Side-chain requirements of a minibinder against a cyanobacterial DUF86 protein

The starting design is a 94-residue minibinder that lays its fourth helix across a mostly helical face of the target, a DUF86 domain-containing protein from Cyanophyceae.

Target sequence: MADRHTLVLLDILISARLAINYLADLSWTEFLGNIVVQDAVIRRIEIMGLAARNIPKVMHPELPQVPWFELEAIAKTMSEDYEAVNIAFVWDLVRNDLPVWAEALEVILPENLHV

Starting binder sequence: GYEEVAARIAESEEFRAYQAKMEELKEALEAGEVARLKPLLDRVEELAEDVRAFLYEEAGRAGLSLDQVSDLMLEHLTPLVFVKPQARHAISQN

Backbone model:
């Protein structure tokens, strides 16, 4: 695996961890009322999608643990219809998908790069 | 080529079944019919796997590139990426 691809995967992992931490102990109601946290989390999800675009599709079968389809769908949607982002989607993705995605990335990344 | 495969997917029984069940899921979500969401989501996910398998088979026969396969996936299956978390959220609120 090239060092460039490792750094891209690290960017995805870091962004997932930040989004998870931003939500930390918030309830759904608190999240819905906190536009600053909402914007920060949405930005992290956007970064994950954009970063995934930097890894060529020929490499995707070698990294099957990464949710390539979901990341590409996120990237495409935010580039074409950014204002249509649904806040319930954002909340549930961070609570129920990002922890699983982060664990998958931790498995494939060198431990000395885990931040 | 690409356009012919895309048309075959869109007209396939697999995709039509997926779309019909996705519409049921969206309608149940809008109507707040929480008890129906889990079975509908499970069924949509099963049908999405059928669409994916059909897509790979047709794209393979046509010799499409990996980029073209990715584009076909996005064209036909993107709604599930966004609807699934919304359905799960609605389930969790009850």
């Amino acid at each position: 695996m090239a060092d460039r691809h490792t750094l891209v995967l690290l960017d995805i992992l870091i962004s997932a961890r930040l989004a998870i931490n931003y939500l930390a102990d918030l309830s759904w109601t608190e999240f819905l009322g906190n536009i600053v946290v909402q914007d920060a989390v949405i930005r992290r999800i956007e970064i994950m999608g954009l970063a995934a675009r930097n890894i060529p599709k020929v490499m995707h079968p070698e990294l099957p643990q990464v949710p390539w389809f979901e990341l590409e769908a996120i990237a495409k949607t935010m580039s074409e219809d950014y204002e249509a982002v649904n806040i319930a989607f954002v909340w549930d993705l961070v609570r129920n998908d990002l922890p699983v995605w982060a664990e998958a990335l931790e498995v494939i990344l060198p431990e000395n790069l885990h931040v | 080529g690409y356009e012919e495969v895309a048309a075959r997917i869109a007209e396939s029984e697999e995709f039509r079944a997926y779309q019909a069940k996705m519409e049921e899921l969206k309608e149940a979500l809008e109507a707040g019919e929480v008890a129906r969401l889990k079975p509908l989501l499970d069924r949509v996910e099963e049908l999405a796997e059928d669409v994916r398998a059909f897509l790979y088979e047709e794209a393979g026969r046509a010799g499409l590139s990996l980029d073209q396969v990715s584009d076909l996936m996005l064209e036909h299956l993107t709604p599930l990426v966004f609807v699934k978390p919304q359905a799960r959220h609605a389930i969790s609120q009850n």

At one end of the helix, binder Leu66, Asp67 and Ser70 meet target Lys57. In the middle, binder Met73, Leu74, Leu77, Val81 and Phe82 cover a hydrophobic patch around target Phe69 and Ala73. Further along, binder Pro85, Gln86, Arg88 and His89 meet a surface that includes target Trp28, Asn86, Phe89, Asp92 and Asp97.

All structures here are computed, and every effect on binding is a prediction rather than a measurement. Each mutant is made from, and compared with, the best design so far, called the baseline. Substitutions are always in the binder.

1. Ala87→Val alters a helix 4 residue with no steady target contact. The predicted binding outlook is positive, and the substitution is kept. Valine makes no steady contact either, but binder Thr78 now rests against target Ala73, so the benefit may come from a subtle reseating of the helix.

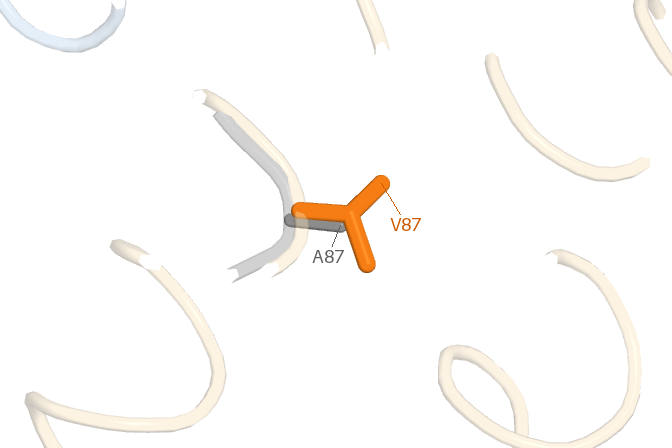
Ala87→Val, with the old side chain gray and the new one orange; target residues, blue in close-ups, are too distant to appear. These views use one predicted model apiece and draw its polar contacts as dashes; the text goes by what most predictions agree on, which may be fewer bonds.

2. Ser70→Trp, Phe82→Thr and Arg88→Gln come together. The serine touches target Lys57 and hydrogen-bonds to target Glu72, the phenylalanine lies against target Ala73, Ile74, Thr77 and Phe89, and the arginine forms salt bridges with target Asp92 and Asp97. Introduced into the baseline, they produce a predicted loss in binding and are dropped. Tryptophan reaches further, to target His60, Trp68 and Phe69, but threonine retains only target Thr77, and glutamine merely grazes target Asp92. The lost aromatic packing and charge pairing probably outweigh the added surface, although no substitution is isolated.

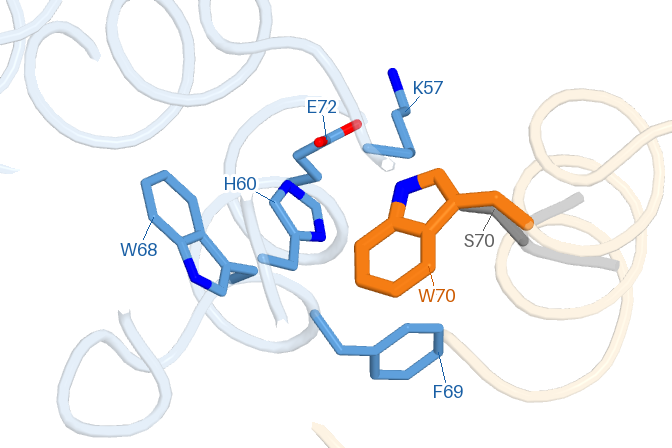
Ser70→Trp beside target Lys57, His60, Trp68, Phe69 and Glu72.

3. Glu13→Pro in helix 2 accompanies Gln68→Glu and Pro79→Glu in helix 4; none of the original residues steadily touches the target. This mutant far outperforms the baseline in modelled binding, and all three substitutions are carried forward. The new residues also lack steady contacts, and binder His89 loses target Trp91, so the contacts do not explain the gain. Removing a proline from within helix 4 might stabilize it, but the credit belongs to the group.

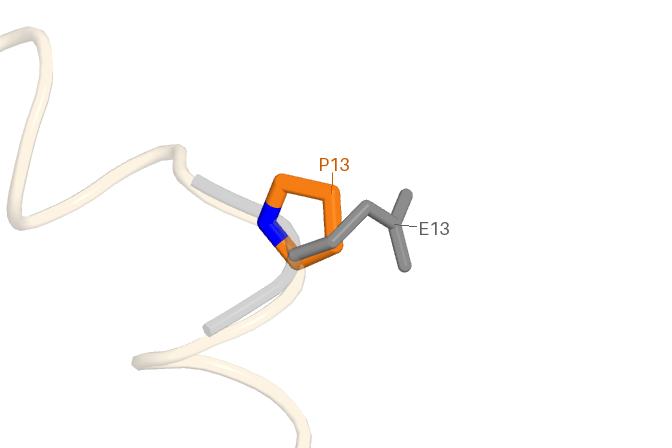
Glu13→Pro, with no target residue near enough to draw.

4. Leu77→Tyr, Val81→His and Pro85→His replace successive turns of the binding face. The leucine touches target Phe69, the valine target Phe69, Glu70 and Ala73, and the proline target Phe89 and Asp92. The computed change in binding is a large decrease, and the baseline stands. The mutant cannot be placed reliably on the target, so its contacts are unknown. Larger, more polar rings plausibly fit poorly where compact nonpolar residues meet the target's phenylalanines.

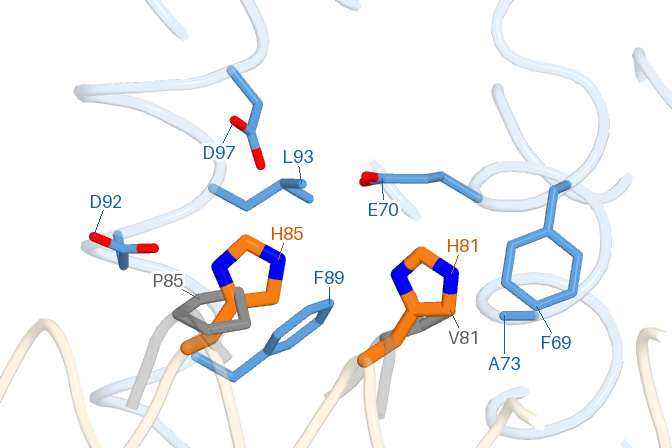
Pro85→His and Val81→His with target Phe69, Glu70, Ala73, Phe89 and Asp92.

5. Val81→Glu alone changes the residue lying against target Phe69, Glu70 and Ala73. The predicted outlook for binding is strongly negative, and valine stays. The binder adopts a different pose, with the glutamate against target Tyr22 and salt-bridged to target Arg43 and Arg44. The original site probably cannot accommodate a carboxylate on a hydrophobic patch beside target Glu70.

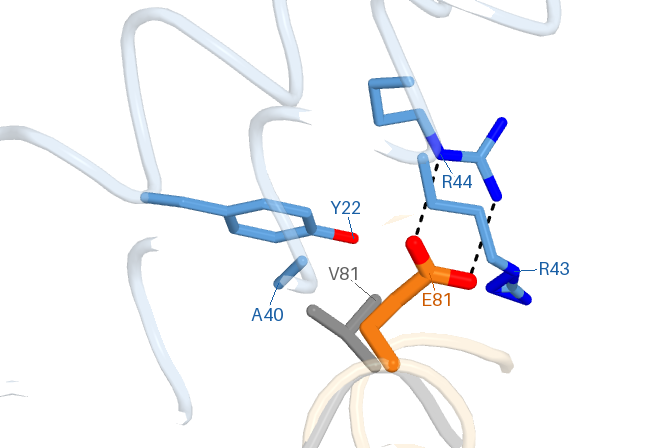
Val81→Glu near target Tyr22, Ala40, Arg43 and Arg44, with the old binder laid onto the new pose.

6. Arg88→Tyr replaces the side chain that pairs with target Asp92 and Asp97. Placed in the baseline, it produces a large loss in predicted binding and is discarded. No dependable pose emerges. A neutral ring cannot form salt bridges, which suggests that this acidic site needs a positive partner.

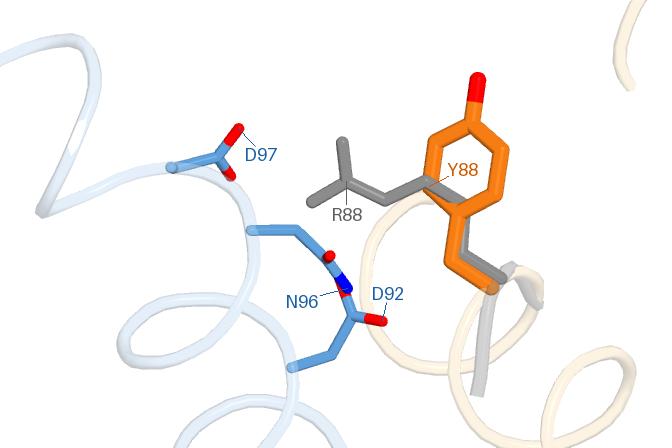
Arg88→Tyr near target Asp92, Asn96 and Asp97, with the mutant laid onto the earlier design's pose.

7. Leu74→Met alters a central residue that here touches target Phe69, Glu72, Ala73 and Lys76. The mutant falls far short of the baseline in modelled binding, and leucine is retained. Methionine touches the same residues, so the contacts offer no explanation. Its flexible, unbranched chain may fill the space less snugly.

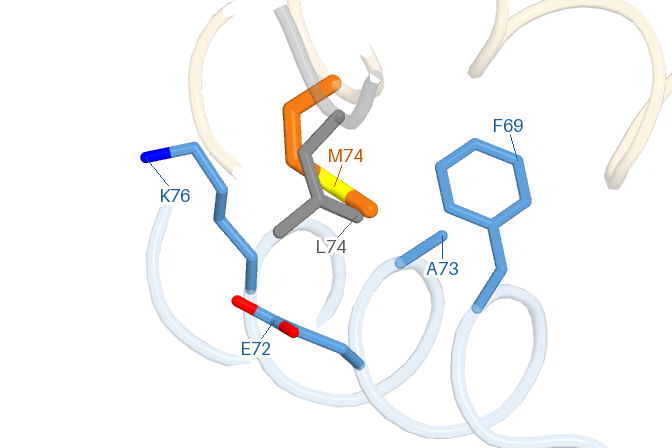
Leu74→Met among target Phe69, Glu72, Ala73 and Lys76.

8. Tyr56→Asn changes a helix 3 residue without steady target contact. The expected change in binding is an increase, and this mutant becomes the baseline. Asparagine likewise stays off the interface. The effect is presumably indirect, perhaps arising from how helix 3 supports the binding helix.

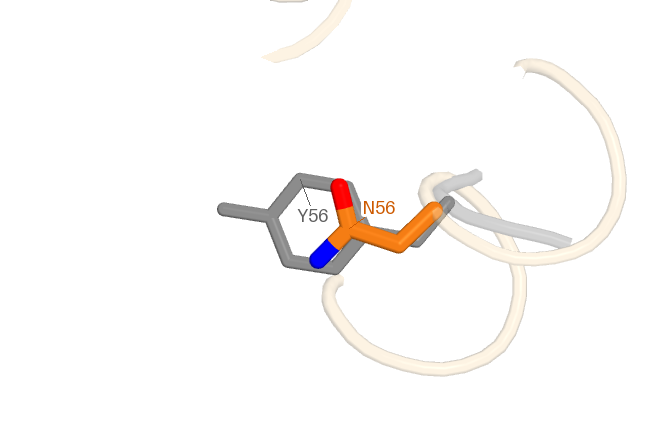
Tyr56→Asn, with no target residue close enough to show.

9. Pro85→Tyr replaces the compact ring resting on target Phe89 and Asp92. The computed binding outlook is strongly negative, so proline remains. Tyrosine keeps both partners, adds target Leu93 and hydrogen-bonds to target Asp97. These additions apparently fail to replace something proline supplies, possibly its close fit or its influence on the backbone.

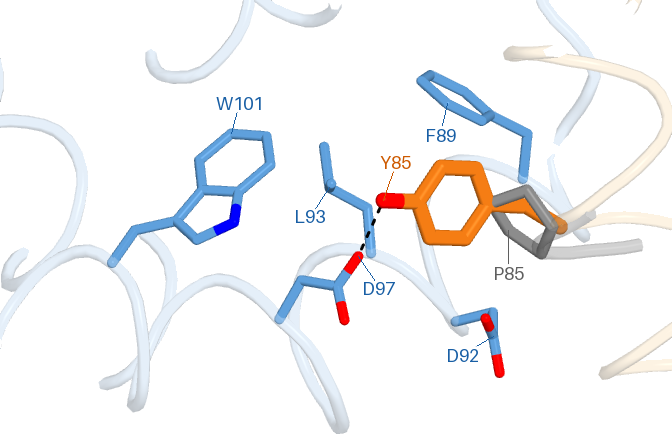
Pro85→Tyr with target Phe89, Asp92, Leu93, Asp97 and Trp101.

10. Pro85→Val puts a residue of similar size in place of the same proline, against target Phe89 and Asp92. In the baseline it produces a large predicted loss in binding and is not kept. Valine holds those contacts and adds target Leu93, while binder His89 gains target Asp92 and binder Gln86 loses its hydrogen bond to target Asn86. Bulk alone cannot account for both valine and tyrosine, so proline's particular geometry probably matters.

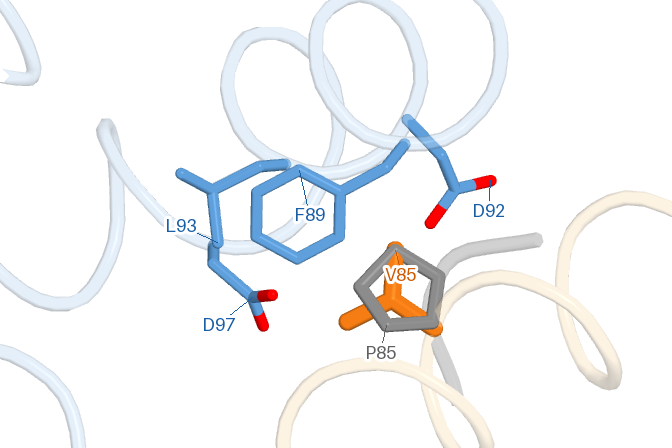
Pro85→Val with target Phe89, Asp92, Leu93 and Asp97.

11. Leu74→Tyr, Leu77→Val and Gln86→Val are combined. Both leucines touch target Phe69, the first also meeting target Glu72 and Ala73, while the glutamine hydrogen-bonds to target Asn86 and lies against target Phe89. The mutant underperforms the baseline in predicted binding and is set aside. Tyrosine leaves target Phe69 and Glu72, touching target Ala73 and Lys76 and hydrogen-bonding to target Thr77. The valines keep their neighbours, but the glutamine's hydrogen bond disappears, and binder Thr78 loses target Ala73. New salt bridges from binder Asp67 and Asp71 to target Lys57 and Lys76, respectively, seem insufficient compensation, though the individual effects cannot be separated.

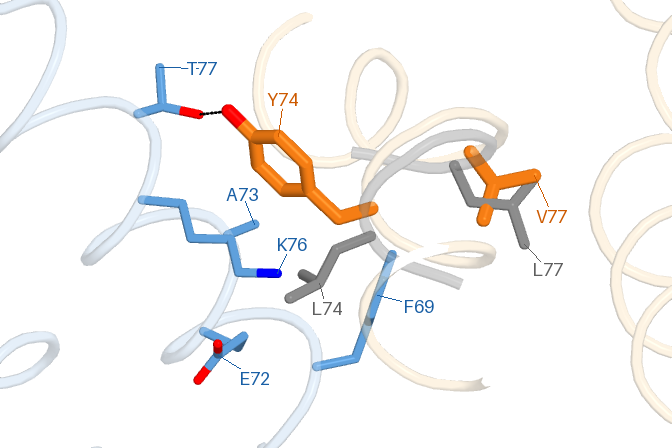
Leu74→Tyr and Leu77→Val beside target Phe69, Glu72, Ala73, Lys76 and Thr77.

12. Thr78→Tyr enlarges a residue that touches target Ala73. The computed change in binding is essentially nil, and threonine stays. Tyrosine lies against target Lys76 instead, apparently trading one contact for another of similar worth.

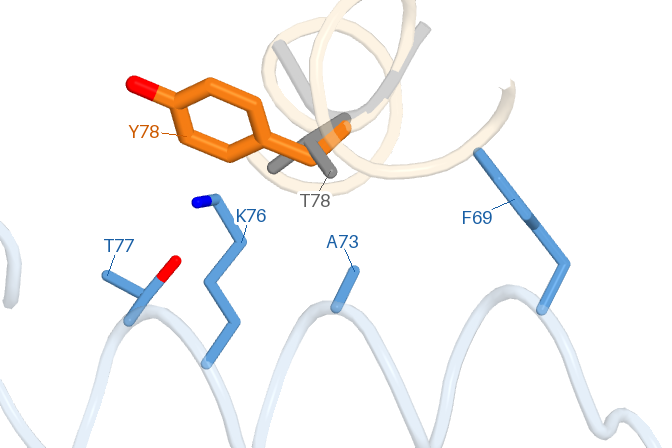
Thr78→Tyr with target Phe69, Ala73, Lys76 and Thr77.

13. Met73→Asp replaces a nonpolar side chain lying on target Phe69. The modelled binding outlook is strongly negative, and the baseline is unchanged. Aspartate still touches that ring, but the pose shifts. Stripping water from a carboxylate to set it against an aromatic surface is a likely cost.

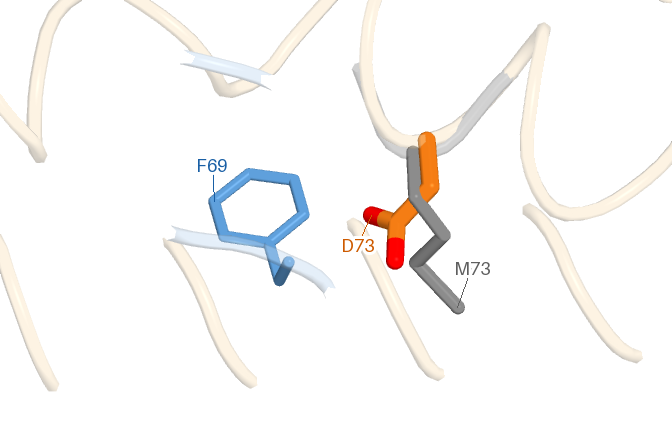
Met73→Asp beside target Phe69.

14. Asp67→Val changes a residue that only brushes target Lys57 in the baseline. Its introduction produces no clear net change in predicted binding, and it is not adopted. Valine rests against the lysine, which also gains a hydrogen bond from binder Ser70 and a salt bridge from binder Asp71. This edge of the interface seems able to engage the lysine in several comparable ways.

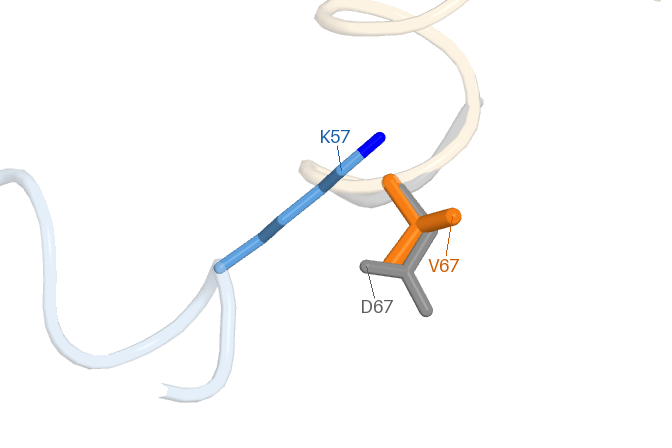
Asp67→Val beside target Lys57.

15. Arg88→Glu reverses the charge that pairs with target Asp92 and Asp97. The mutant trails the baseline by a wide margin in computed binding, and arginine is retained. The salt bridges vanish, and glutamate sits near the like charge of target Asp97. Binder Gln86 loses target Asn86, while binder His89 leaves target Trp28 and hydrogen-bonds to target Asp92. Together with the tyrosine mutant, this points to the lost charge pairing as the cause, probably compounded here by repulsion.

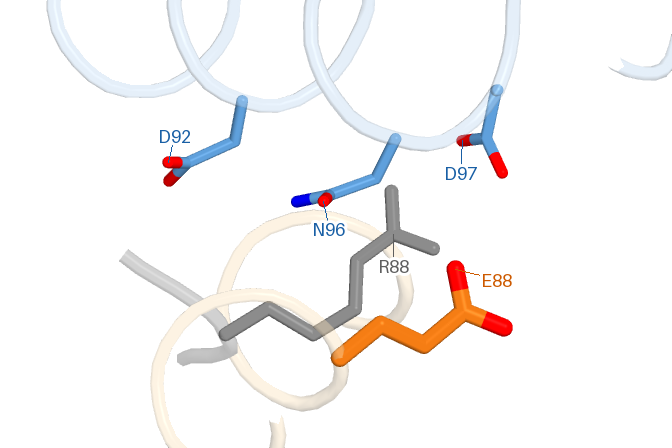
Arg88→Glu near target Asp92, Asn96 and Asp97.

16. Ser70→Asp adds a charge where serine touches target Lys57. The expected change in binding is negligible, and serine stays. Aspartate forms a salt bridge with the lysine but also approaches target Glu72, so attraction and repulsion may cancel.

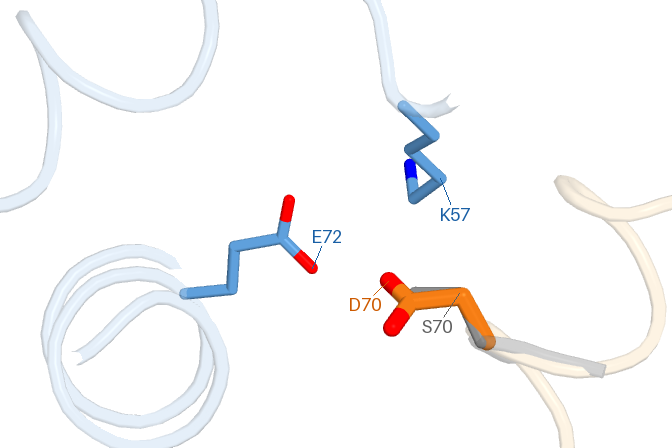
Ser70→Asp with target Lys57 and Glu72.

The best design overall is mutant 8, which carries Glu13→Pro, Tyr56→Asn, Gln68→Glu, Pro79→Glu and Ala87→Val. It is predicted to bind far better than the starting design, and its interface is modelled with confidence.

Final binder sequence: GYEEVAARIAESPEFRAYQAKMEELKEALEAGEVARLKPLLDRVEELAEDVRAFLNEEAGRAGLSLDEVSDLMLEHLTELVFVKPQVRHAISQN

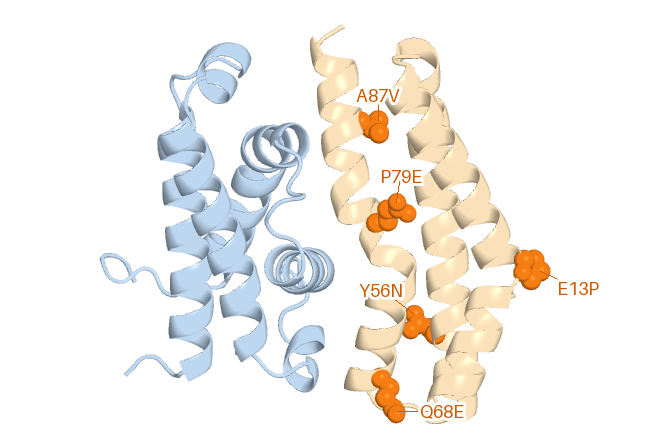
The final complex, with the target pale blue, the binder pale orange and the side chains that differ from the start as orange spheres.

Against this target, the predictions favor a helix with a nonpolar centre: binder Met73, Leu74, Leu77 and Val81 around target Phe69, and binder Phe82 between target Ala73 and Phe89. Beyond it they favor binder Pro85 against target Phe89, binder Gln86 hydrogen-bonded to target Asn86, and the positive binder Arg88 between target Asp92 and Asp97. The evidence for binder positions 77, 82 and 86 comes only from combined substitutions, while positions 67, 70 and 78 tolerate the single changes tried. The changes to avoid are acids in the hydrophobic centre, loss of the arginine, and replacement of binder Leu74 or Pro85, even when contacts are preserved or added. Every predicted gain comes from residues without steady target contact, which favors keeping the binding face and refining the scaffold around it.